The starting design is an antibody variable fragment, a VH and a VL chain, set against a SnoaL-like domain-containing protein from Nocardioides. Every structure and outcome here comes from a prediction model, and no binding has been measured.

Target: MDDPVVAQLAAYNAHDVDGFVACYAVDAVVTSGDGRSLMTGHAEMRDAYSRLFAHHADVHADVIERLCERDWVVDHERVLTGGETTGYVVAYQVRDGVISRVVILGD

Starting design: VH: EVQLVESGGGLVQPGGSLRLSCAASGFTFKFESLTWVRQAPGKGLEWVSVIYFINLKIYADSVKGRFTISRHNSKNTLFLQMNSLRAEDTAVYYCARAGRGGAIDVWGQGTTVTVSS VL: DIQMTQSPSSLSASVGDRVTITCRASQSIGNNLNWYQQKPGKAPKLLIFAASSLQTGAPSRFSGSGSGTDFTLTISSLQPEDFATYYCQQSGLSYIFTFGQGTKLEIK

In silico complex, binder last:
């Protein structure tokens, strides 16, 4: 896949769990900005996002700004969930055509 | 030192509304999984609601449609908006942190909600 | 919905006794089972997570065992400070937390 960050956004907004997870390395790691591990690997991701989409039919993410440098993509995201919109700053590291690391900066 | 401190409890009439707050300190609040657990006088623990770092919000059936969990990450504050309150909502409400695997490792001191005419 | 049933609902024991409290889930929850101690007027305190892992700071006389549907909390040698109510809790399987009804432990 040419751009797994674009593809995972499309799958996220389609509520396509299989398509979403496929954009990530099997051992992909999601961390907070201070280094806390939030999620690791396909099994944990599939469980969390299948429940998110089942519980919140309105889930939708918009990318407001995107910055790219080498193997990193940084997105300012605005995500609707349960009638409420939350802002995120998310860094994605792409290696071997899939997302290998995610750092969620929040705020 | 890791702390959670609840506030906003009080006496309210049936059908009324109340907003509970929970201030966090001593840990990075953003992206924690946070939960409310309540305990009616002389009764056991009852889970109320949880919010996960991906903003997945889940409610106990007894409060679904009446209560709303939310958080303000820049202020390190968790909220519980309680509407259409009933006598059976009378309880001590605990704010708490759930680790991965759902074990609740940090608890606040609790705030008391009394729903009475 | 997963229901958690604790047994017994209360018990009395002497200092030094081995005490066993059980918890049964209405369906398999793997090892997603936690144990809490609560003293009167205080918030609960985590003792055991993931069925058998001792929480940092919890006394080594506490242990947990079981998987699937049947779980046990054991106090190997009861101490006076162990007078409390104990709760099991399932976690994570459905992103719904369900507590058992509690077991009140009294020291003779």
């Amino acid at each position: 896949m040419d751009d797994p960050v674009v593809a995972q956004l499309a799958a996220y907004n389609a509520h396509d769990v299989d398509g979403f997870v496929a954009c990530y390395a099997v051992d992909a790691v999601v961390t907070s900005g201070d280094g806390r591990s939030l999620m690791t690997g396909h099994a944990e991701m599939r469980d969390a996002y299948s429940r998110l989409f089942a519980h919140h039919a309105d889930v939708h993410a918009d990318v407001i700004e995107r910055l790219c440098e080498r193997d990193w993509v940084v997105d300012h995201e605005r995500v609707l969930t349960g009638g409420e919109t939350t802002g995120y700053v998310v860094a994605y590291q792409v290696r071997d055509g899939v997302i290998s690391r995610v750092v969620i900066l929040g705020d | 030192e890791v702390q959670l401190v609840e506030s906003g409890g009080g006496l309210v009439q049936p059908g009324g509304s109340l907003r509970l707050s929970c201030a966090a300190s001593g840990f990075t609040f953003k992206f924690e999984s946070l939960t409310w657990v309540r305990q009616a006088p002389g009764k056991g623990l009852e889970w109320v609601s949880v919010i996960y770092f991906i903003n997945l919000k889940i409610y106990a059936d007894s409060v679904k449609g009446r209560f709303t969990i939310s958080r303000h990450n820049s202020k390190n504050t968790l909220f519980l908006q309680m509407n259409s309150l009933r006598a059976e909502d009378t309880a001590v409400y605990y704010c708490a942190r759930a680790g991965r695997g759902g074990a609740i490792d940090v608890w606040g001191q609790g705030t008391t909600v009394t729903v009475s005419s | 919905d997963i229901q958690m049933t604790q047994s017994p609902s209360s018990l009395s024991a002497s200092v030094g006794d081995r005490v066993t409290i059980t918890c049964r889930a209405s369906q398999s929850i793997g090892n997603n089972l936690n144990w809490y101690q609560q003293k009167p007027g205080k918030a609960p305190k985590l003792l055991i997570f993931a069925a058998s892992s001792l929480q940092t700071g919890a006394p080594s006389r506490f242990s947990g065992s079981g998987s699937g549907t049947d779980f046990t909390l054991t106090i190997s040698s009861l101490q006076p400070e162990d007078f409390a109510t104990y709760y099991c809790q399932q976690s994570g399987l459905s992103y719904i937390f369900t507590f058992g009804q509690g077991t009140k432990l009294e020291i003779k």

Numbering runs sequentially along each chain, without an antibody numbering scheme. Binder residues are marked VH or VL, and unmarked residues belong to the target.

VH makes most of the contact. In CDR-H1, VH F31 rests on the strand residues S32, L38 and I104, while VH E32 forms a salt bridge with R36. In CDR-H2, VH F53 lies against L38, M39 and I104, and VH I54, L56 and I58 cover the helical residues A48, R51, L52 and H55. From CDR-H3, VH R100 reaches S37 and E44. In CDR-L3, VL Y95 lies along D47, A48 and R51.

Each round makes one or more swaps in the parent sequence, the best design so far, and is compared with it.

## Round 1: VL 93

VL L93P is predicted to be tolerated, with no real change in rank. Leucine at this CDR-L3 position only grazes R51, and proline does the same, so there seems to be little contact to lose. The parent sequence stays.

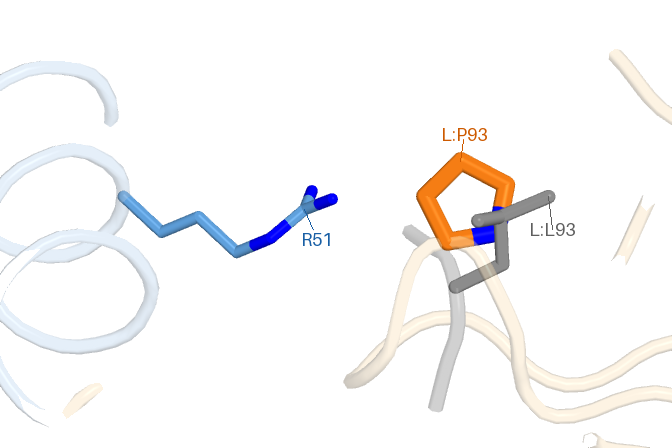
VL L93P beside target R51, with the old side chain gray, the new one orange and target residues blue. Dashes in these pictures mark polar contacts in a single prediction; only those that persist from model to model count as bonds in the text.

## Round 2: VH 55 and 58

VH N55T with VH I58F gives a large predicted loss. In the parent's CDR-H2, VH N55 rests on T81 and VH I58 on H55. The variant cannot be placed reliably on the target, so its contacts are unknown. A branched threonine could strain the loop, or phenylalanine could crowd H55, but the effects cannot be separated.

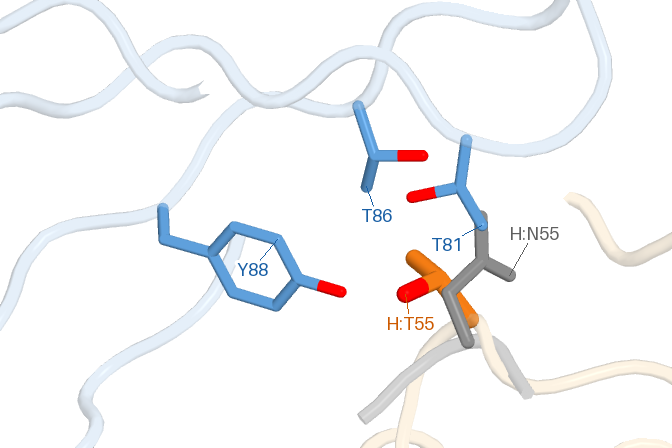
VH N55T near target T81, T86 and Y88, with the variant overlaid on the earlier design's pose.

## Round 3: VH 100

VH R100Y is strongly disfavored by the calculation. The arginine hydrogen-bonds to S37 and forms a salt bridge with E44, whereas the tyrosine variant has no dependable binding mode. Tyrosine can donate a hydrogen bond but has no positive charge to pair with glutamate. Since this swap stands alone, it suggests that the arginine is an anchor.

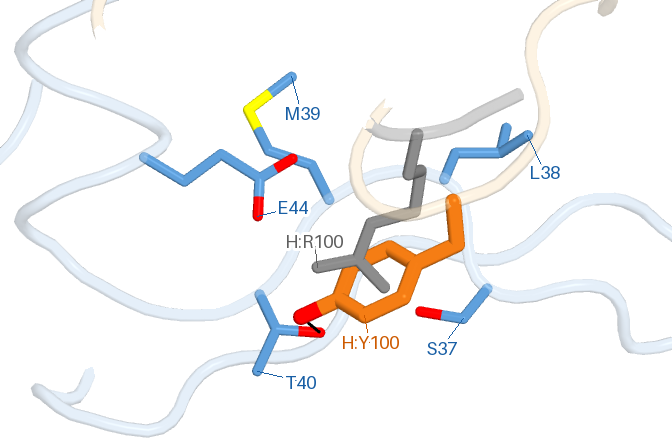
VH R100Y with target S37, L38, M39, T40 and E44.

## Round 4: VH 55 and VL 95

With VH N55Y and VL Y95R, the design ranks far lower. The parent's VH N55 touches T81, while VL Y95 hydrogen-bonds to D47 and lies against D47, A48 and R51. The variant's placement is uncertain. Arginine might pair with D47, but it gives up the ring and brings a positive charge near R51, and tyrosine may be too bulky at VH 55. Either could be responsible.

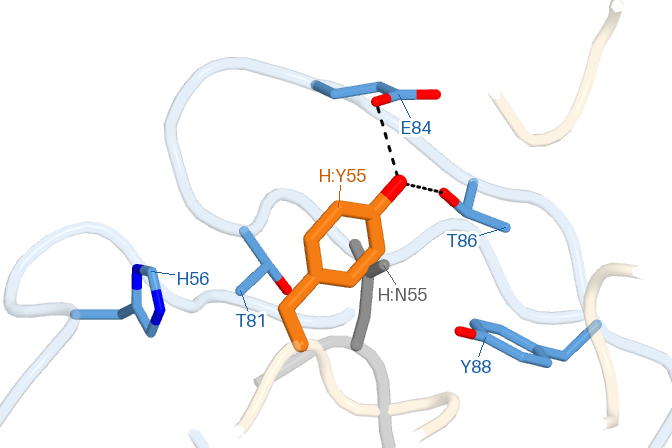
VH N55Y near target H56, T81, E84, T86 and Y88.

## Round 5: VH 28 and 100, VL 94

For VH T28N, VH R100L and VL S94Y together, the predicted effect is strongly negative. In the parent, VH T28 hydrogen-bonds to D34 and VL S94 only brushes R51. No reliable complex emerges for the variant. Leucine can reproduce neither of the polar interactions of VH R100, which makes it a plausible cause, though the other swaps may contribute.

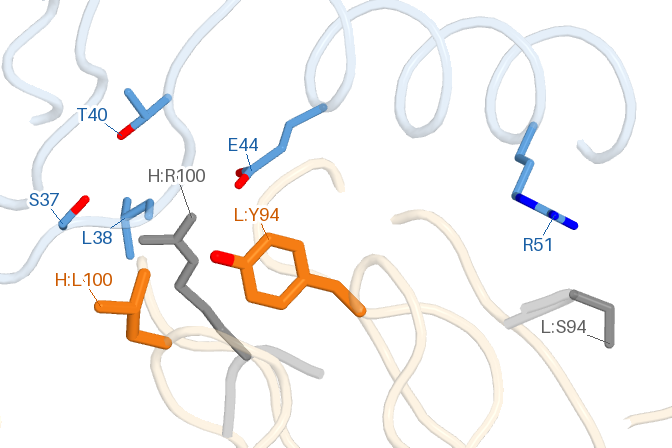
VH R100L and VL S94Y with target S37, L38, T40, E44 and R51.

## Round 6: VH 31, VL 93 and 94

The combination of VH F31Q, VL L93F and VL S94L is neutral in the calculation. Glutamine keeps the phenylalanine's contacts with S32 and I104, leaves L38, reaches L105, and hydrogen-bonds to the backbone of I104 and L105. VL F93 now lies against E44 and D47, while VL L94 remains marginal to R51.

Elsewhere, VH E32 packs against R36 and VH N55 hydrogen-bonds to Y88, but VH I58 leaves H55. The gains and losses may cancel, and the parent sequence is retained.

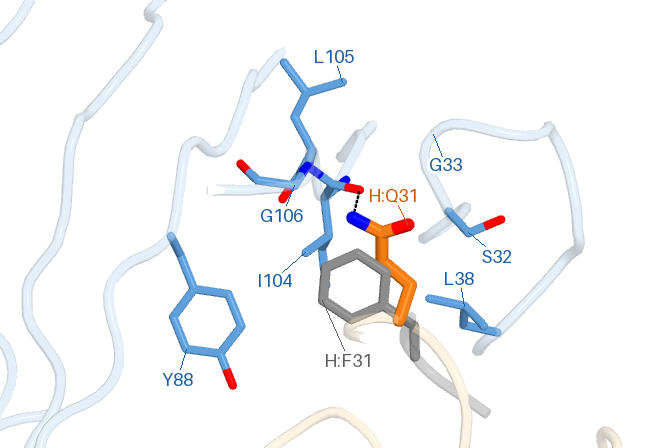
VH F31Q among target S32, G33, L38, Y88, I104, L105 and G106.

## Round 7: VH 31

VH F31K is predicted to be damaging. The phenylalanine sits against S32, L38 and I104, and with lysine the model no longer settles on a placement. A likely reason is the cost of putting a charge on a largely nonpolar patch. Glutamine, accommodated alongside other swaps in round 6, is polar but uncharged.

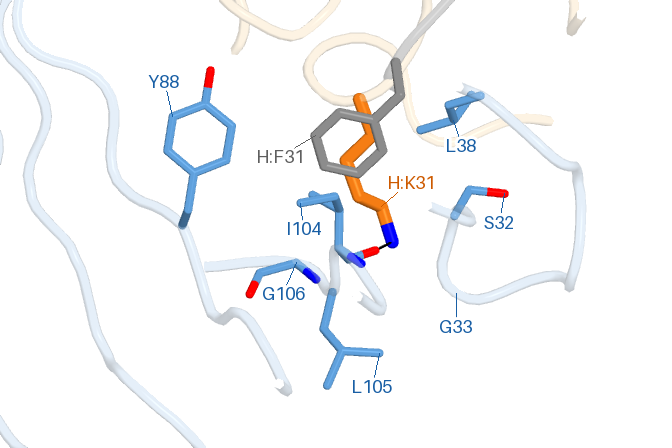
VH F31K among target S32, G33, L38, Y88, I104, L105 and G106.

## Round 8: VL 93

VL L93I leaves the predicted rank essentially unchanged. The leucine's faint touch on R51 gives way to no consistent contact, and the hydrogen bond from VH T28 to D34 also disappears. Neither interaction appears essential, and the swap is not adopted.

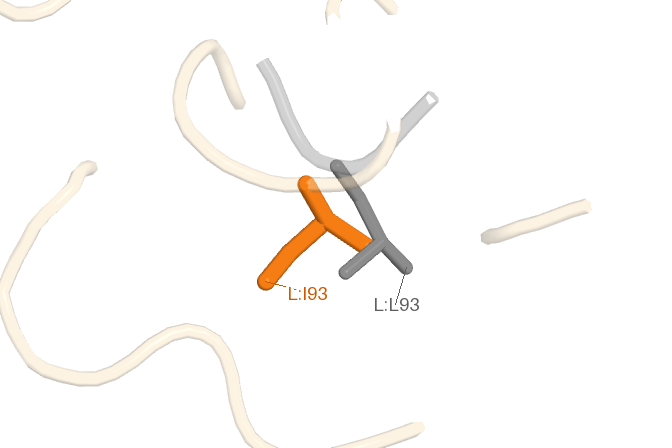
VL L93I, with no target residue near enough to be drawn.

## Round 9: VH 32 and 100, VL 94

A large predicted loss follows VH E32Y, VH R100Y and VL S94D. The tyrosines remove the charges that pair with R36 and E44, and aspartate replaces a serine that hardly reaches R51. The resulting pose is unreliable. VH R100Y was already very damaging alone, so this round says little about its companions.

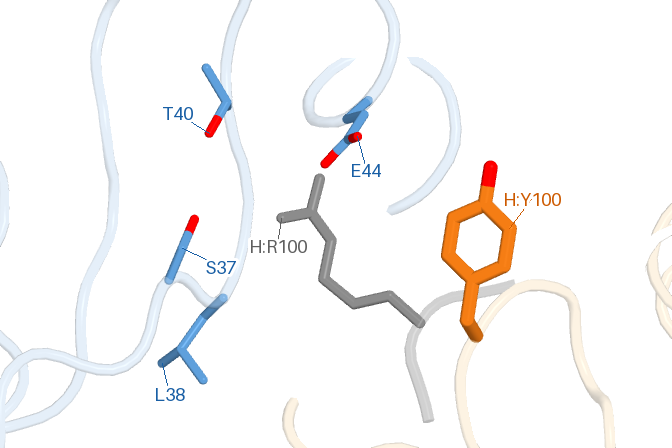
VH R100Y with target S37, L38, T40 and E44.

## Round 10: VH 31, 32 and 58

VH F31Y, VH E32Y and VH I58V together rank far below the parent sequence. They add a hydroxyl to the ring lying on L38 and I104, remove the charge facing R36, and shorten the side chain on H55. Each is a possible cost, but the variant has no trustworthy pose and none is isolated.

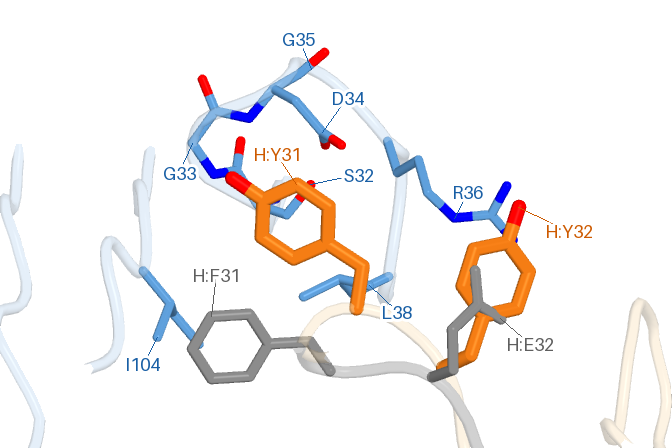
VH F31Y and VH E32Y near target S32, G33, D34, G35, R36, L38 and I104, with the variant overlaid on the earlier design's pose.

## Round 11: VH 31 and 58

VH F31L with VH I58L is predicted to be advantageous. Both leucines keep their predecessors' partners: S32, L38 and I104 for VH 31, and H55 for VH 58. Nearby, VH K30 gains a hydrogen bond to the G87 backbone and packs against Y88, VH N55 hydrogen-bonds to Y88, and VH T28 releases D34.

Reshaping these side chains while keeping them nonpolar may let the loops settle better, though neither swap can take the credit alone. Both enter the parent sequence.

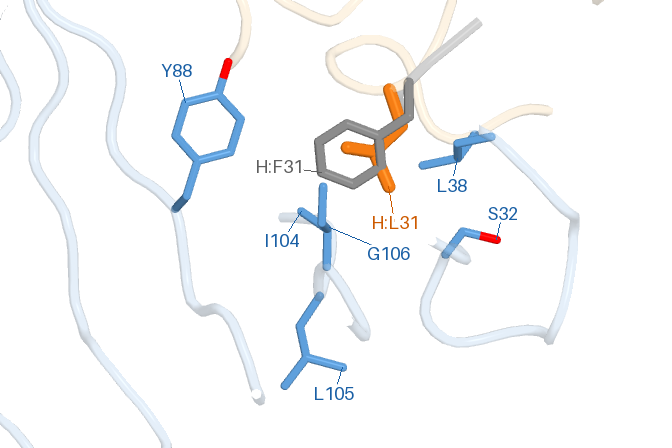
VH F31L among target S32, L38, Y88, I104, L105 and G106.

## Round 12: VH 32 and 56, VL 94

The calculation heavily disfavors VH E32Y, VH L56V and VL S94T as a set. The parent's VH E32 pairs with R36, VH L56 nestles against R51, L52 and H55, and VL S94 only skims R51. The variant's position is unresolved. Valine may be too short to fill the leucine's place, and the R36 salt bridge is again forfeited. VH E32Y recurs in large losses, but always with other swaps.

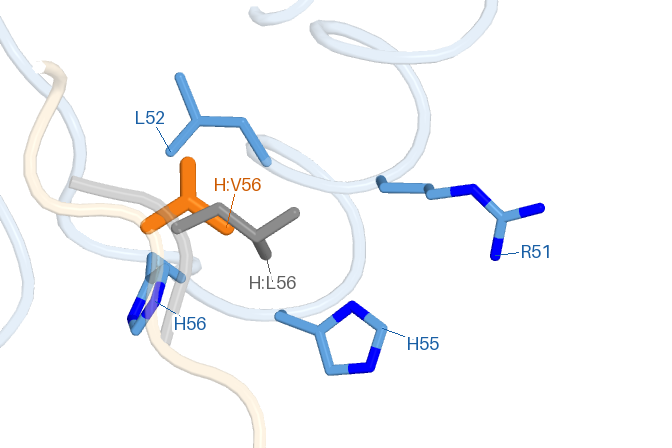
VH L56V near target R51, L52, H55 and H56, with the variant overlaid on the earlier design's pose.

## Round 13: VL 93

VL L93P, now in the updated parent sequence, brings neither a predicted gain nor a loss. Here both leucine and proline hydrogen-bond to R51 through their backbone, which may explain why the side chain matters little. VH L31 picks up Y88, and VH R100 adds packing on S37 and a hydrogen bond to T40, without benefit to the rank. The parent is kept.

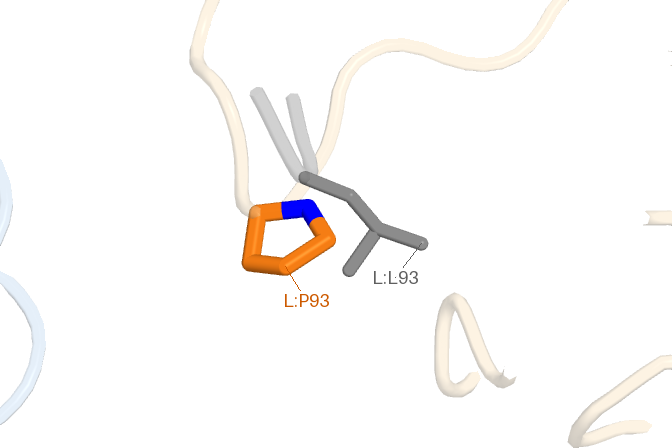
VL L93P, with no target residue within drawing range.

## Round 14: VH 53 and 57, VL 93

VH F53W, VH K57T and VL L93P yield a large predicted gain. In the current parent, VH F53 touches L38 and M39, and the larger tryptophan extends to I104 as well. Threonine at VH 57 gives up the lysine's salt bridge with E84, keeps the packing and backbone hydrogen bond with H56, and adds a side-chain hydrogen bond to it. VL P93 loses the backbone bond to R51 and only grazes D47 and R51.

Elsewhere, VH K30 meets T86, and VH L31 gains Y88 and a backbone hydrogen bond to R36, while VH N55 loses its bond to Y88. Since VL L93P was neutral alone, fuller nonpolar coverage or the closer fit to H56 probably explains the gain. All three swaps are carried forward.

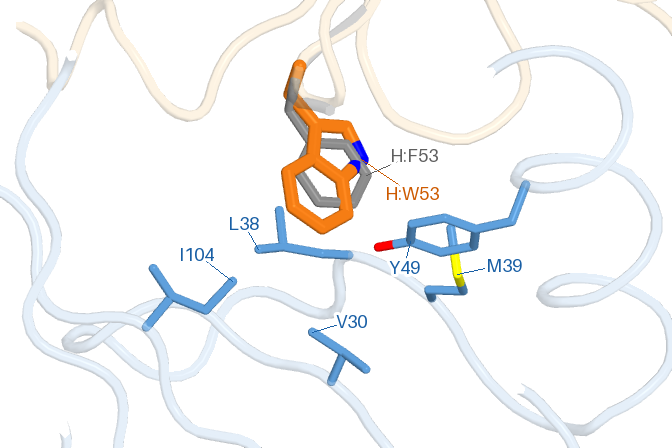
VH F53W with target V30, L38, M39, Y49 and I104.

## Round 15: VH 55

The predicted effect of VH N55G is positive. Asparagine packs against T81 and hydrogen-bonds to it, whereas glycine retains only the backbone hydrogen bond to H56. VH K30 also leaves G106, and VH W53 leaves M39. The contacts therefore do not explain the gain. Glycine may relieve strain in the loop, which would be consistent with the losses in variants carrying threonine or tyrosine here. The swap is kept.

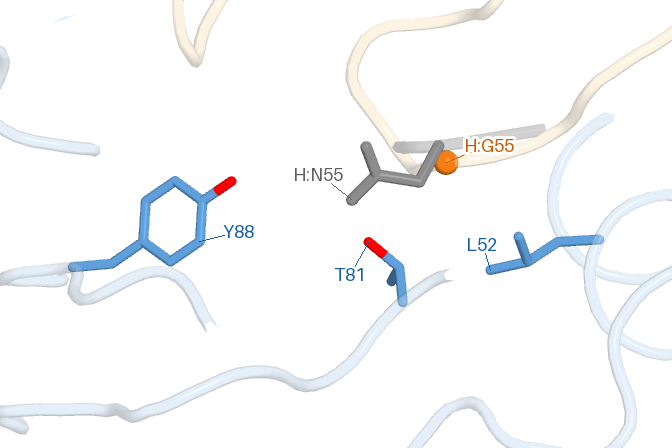
VH N55G near target L52, T81 and Y88.

## The resulting design and what the target wants

The best design is that of round 15, carrying VH F31L, F53W, N55G, K57T and I58L, plus VL L93P. It ranks far higher than the start, and its interface is predicted with confidence.

Final design: VH: EVQLVESGGGLVQPGGSLRLSCAASGFTFKLESLTWVRQAPGKGLEWVSVIYWIGLTLYADSVKGRFTISRHNSKNTLFLQMNSLRAEDTAVYYCARAGRGGAIDVWGQGTTVTVSS VL: DIQMTQSPSSLSASVGDRVTITCRASQSIGNNLNWYQQKPGKAPKLLIFAASSLQTGAPSRFSGSGSGTDFTLTISSLQPEDFATYYCQQSGPSYIFTFGQGTKLEIK

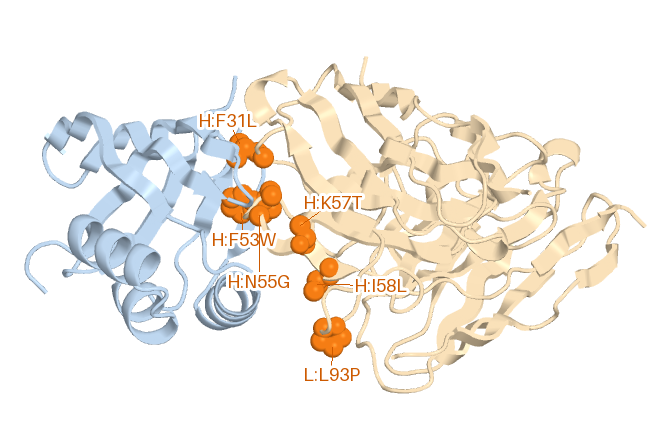
The whole final complex, with the target pale blue, the binder pale orange and side chains that differ from the start as orange spheres.

The predictions favor nonpolar cover for the target's strands: leucine at VH 31 against S32, Y88 and I104, and tryptophan at VH 53 against L38 and I104. The helical surface takes aliphatic side chains at VH 54, 56 and 58, with the ring of VL Y95 along D47, A48 and R51. Glycine is favored at VH 55, and a small polar threonine at VH 57 suits H56. Of these choices, only the glycine is shown to help on its own.

Complementary charges complete the modelled interface, with VH R100 facing E44, VH E32 facing R36 and VH K30 facing D107. VL 93 is permissive. The clearest things to avoid, by these predictions, are replacing VH R100 and putting a positive charge at VH 31. Tyrosine at VH 32, larger or branched residues at VH 55, valine at VH 56, phenylalanine or valine at VH 58 and arginine at VL 95 also warrant caution, although each appears only within disfavored combinations.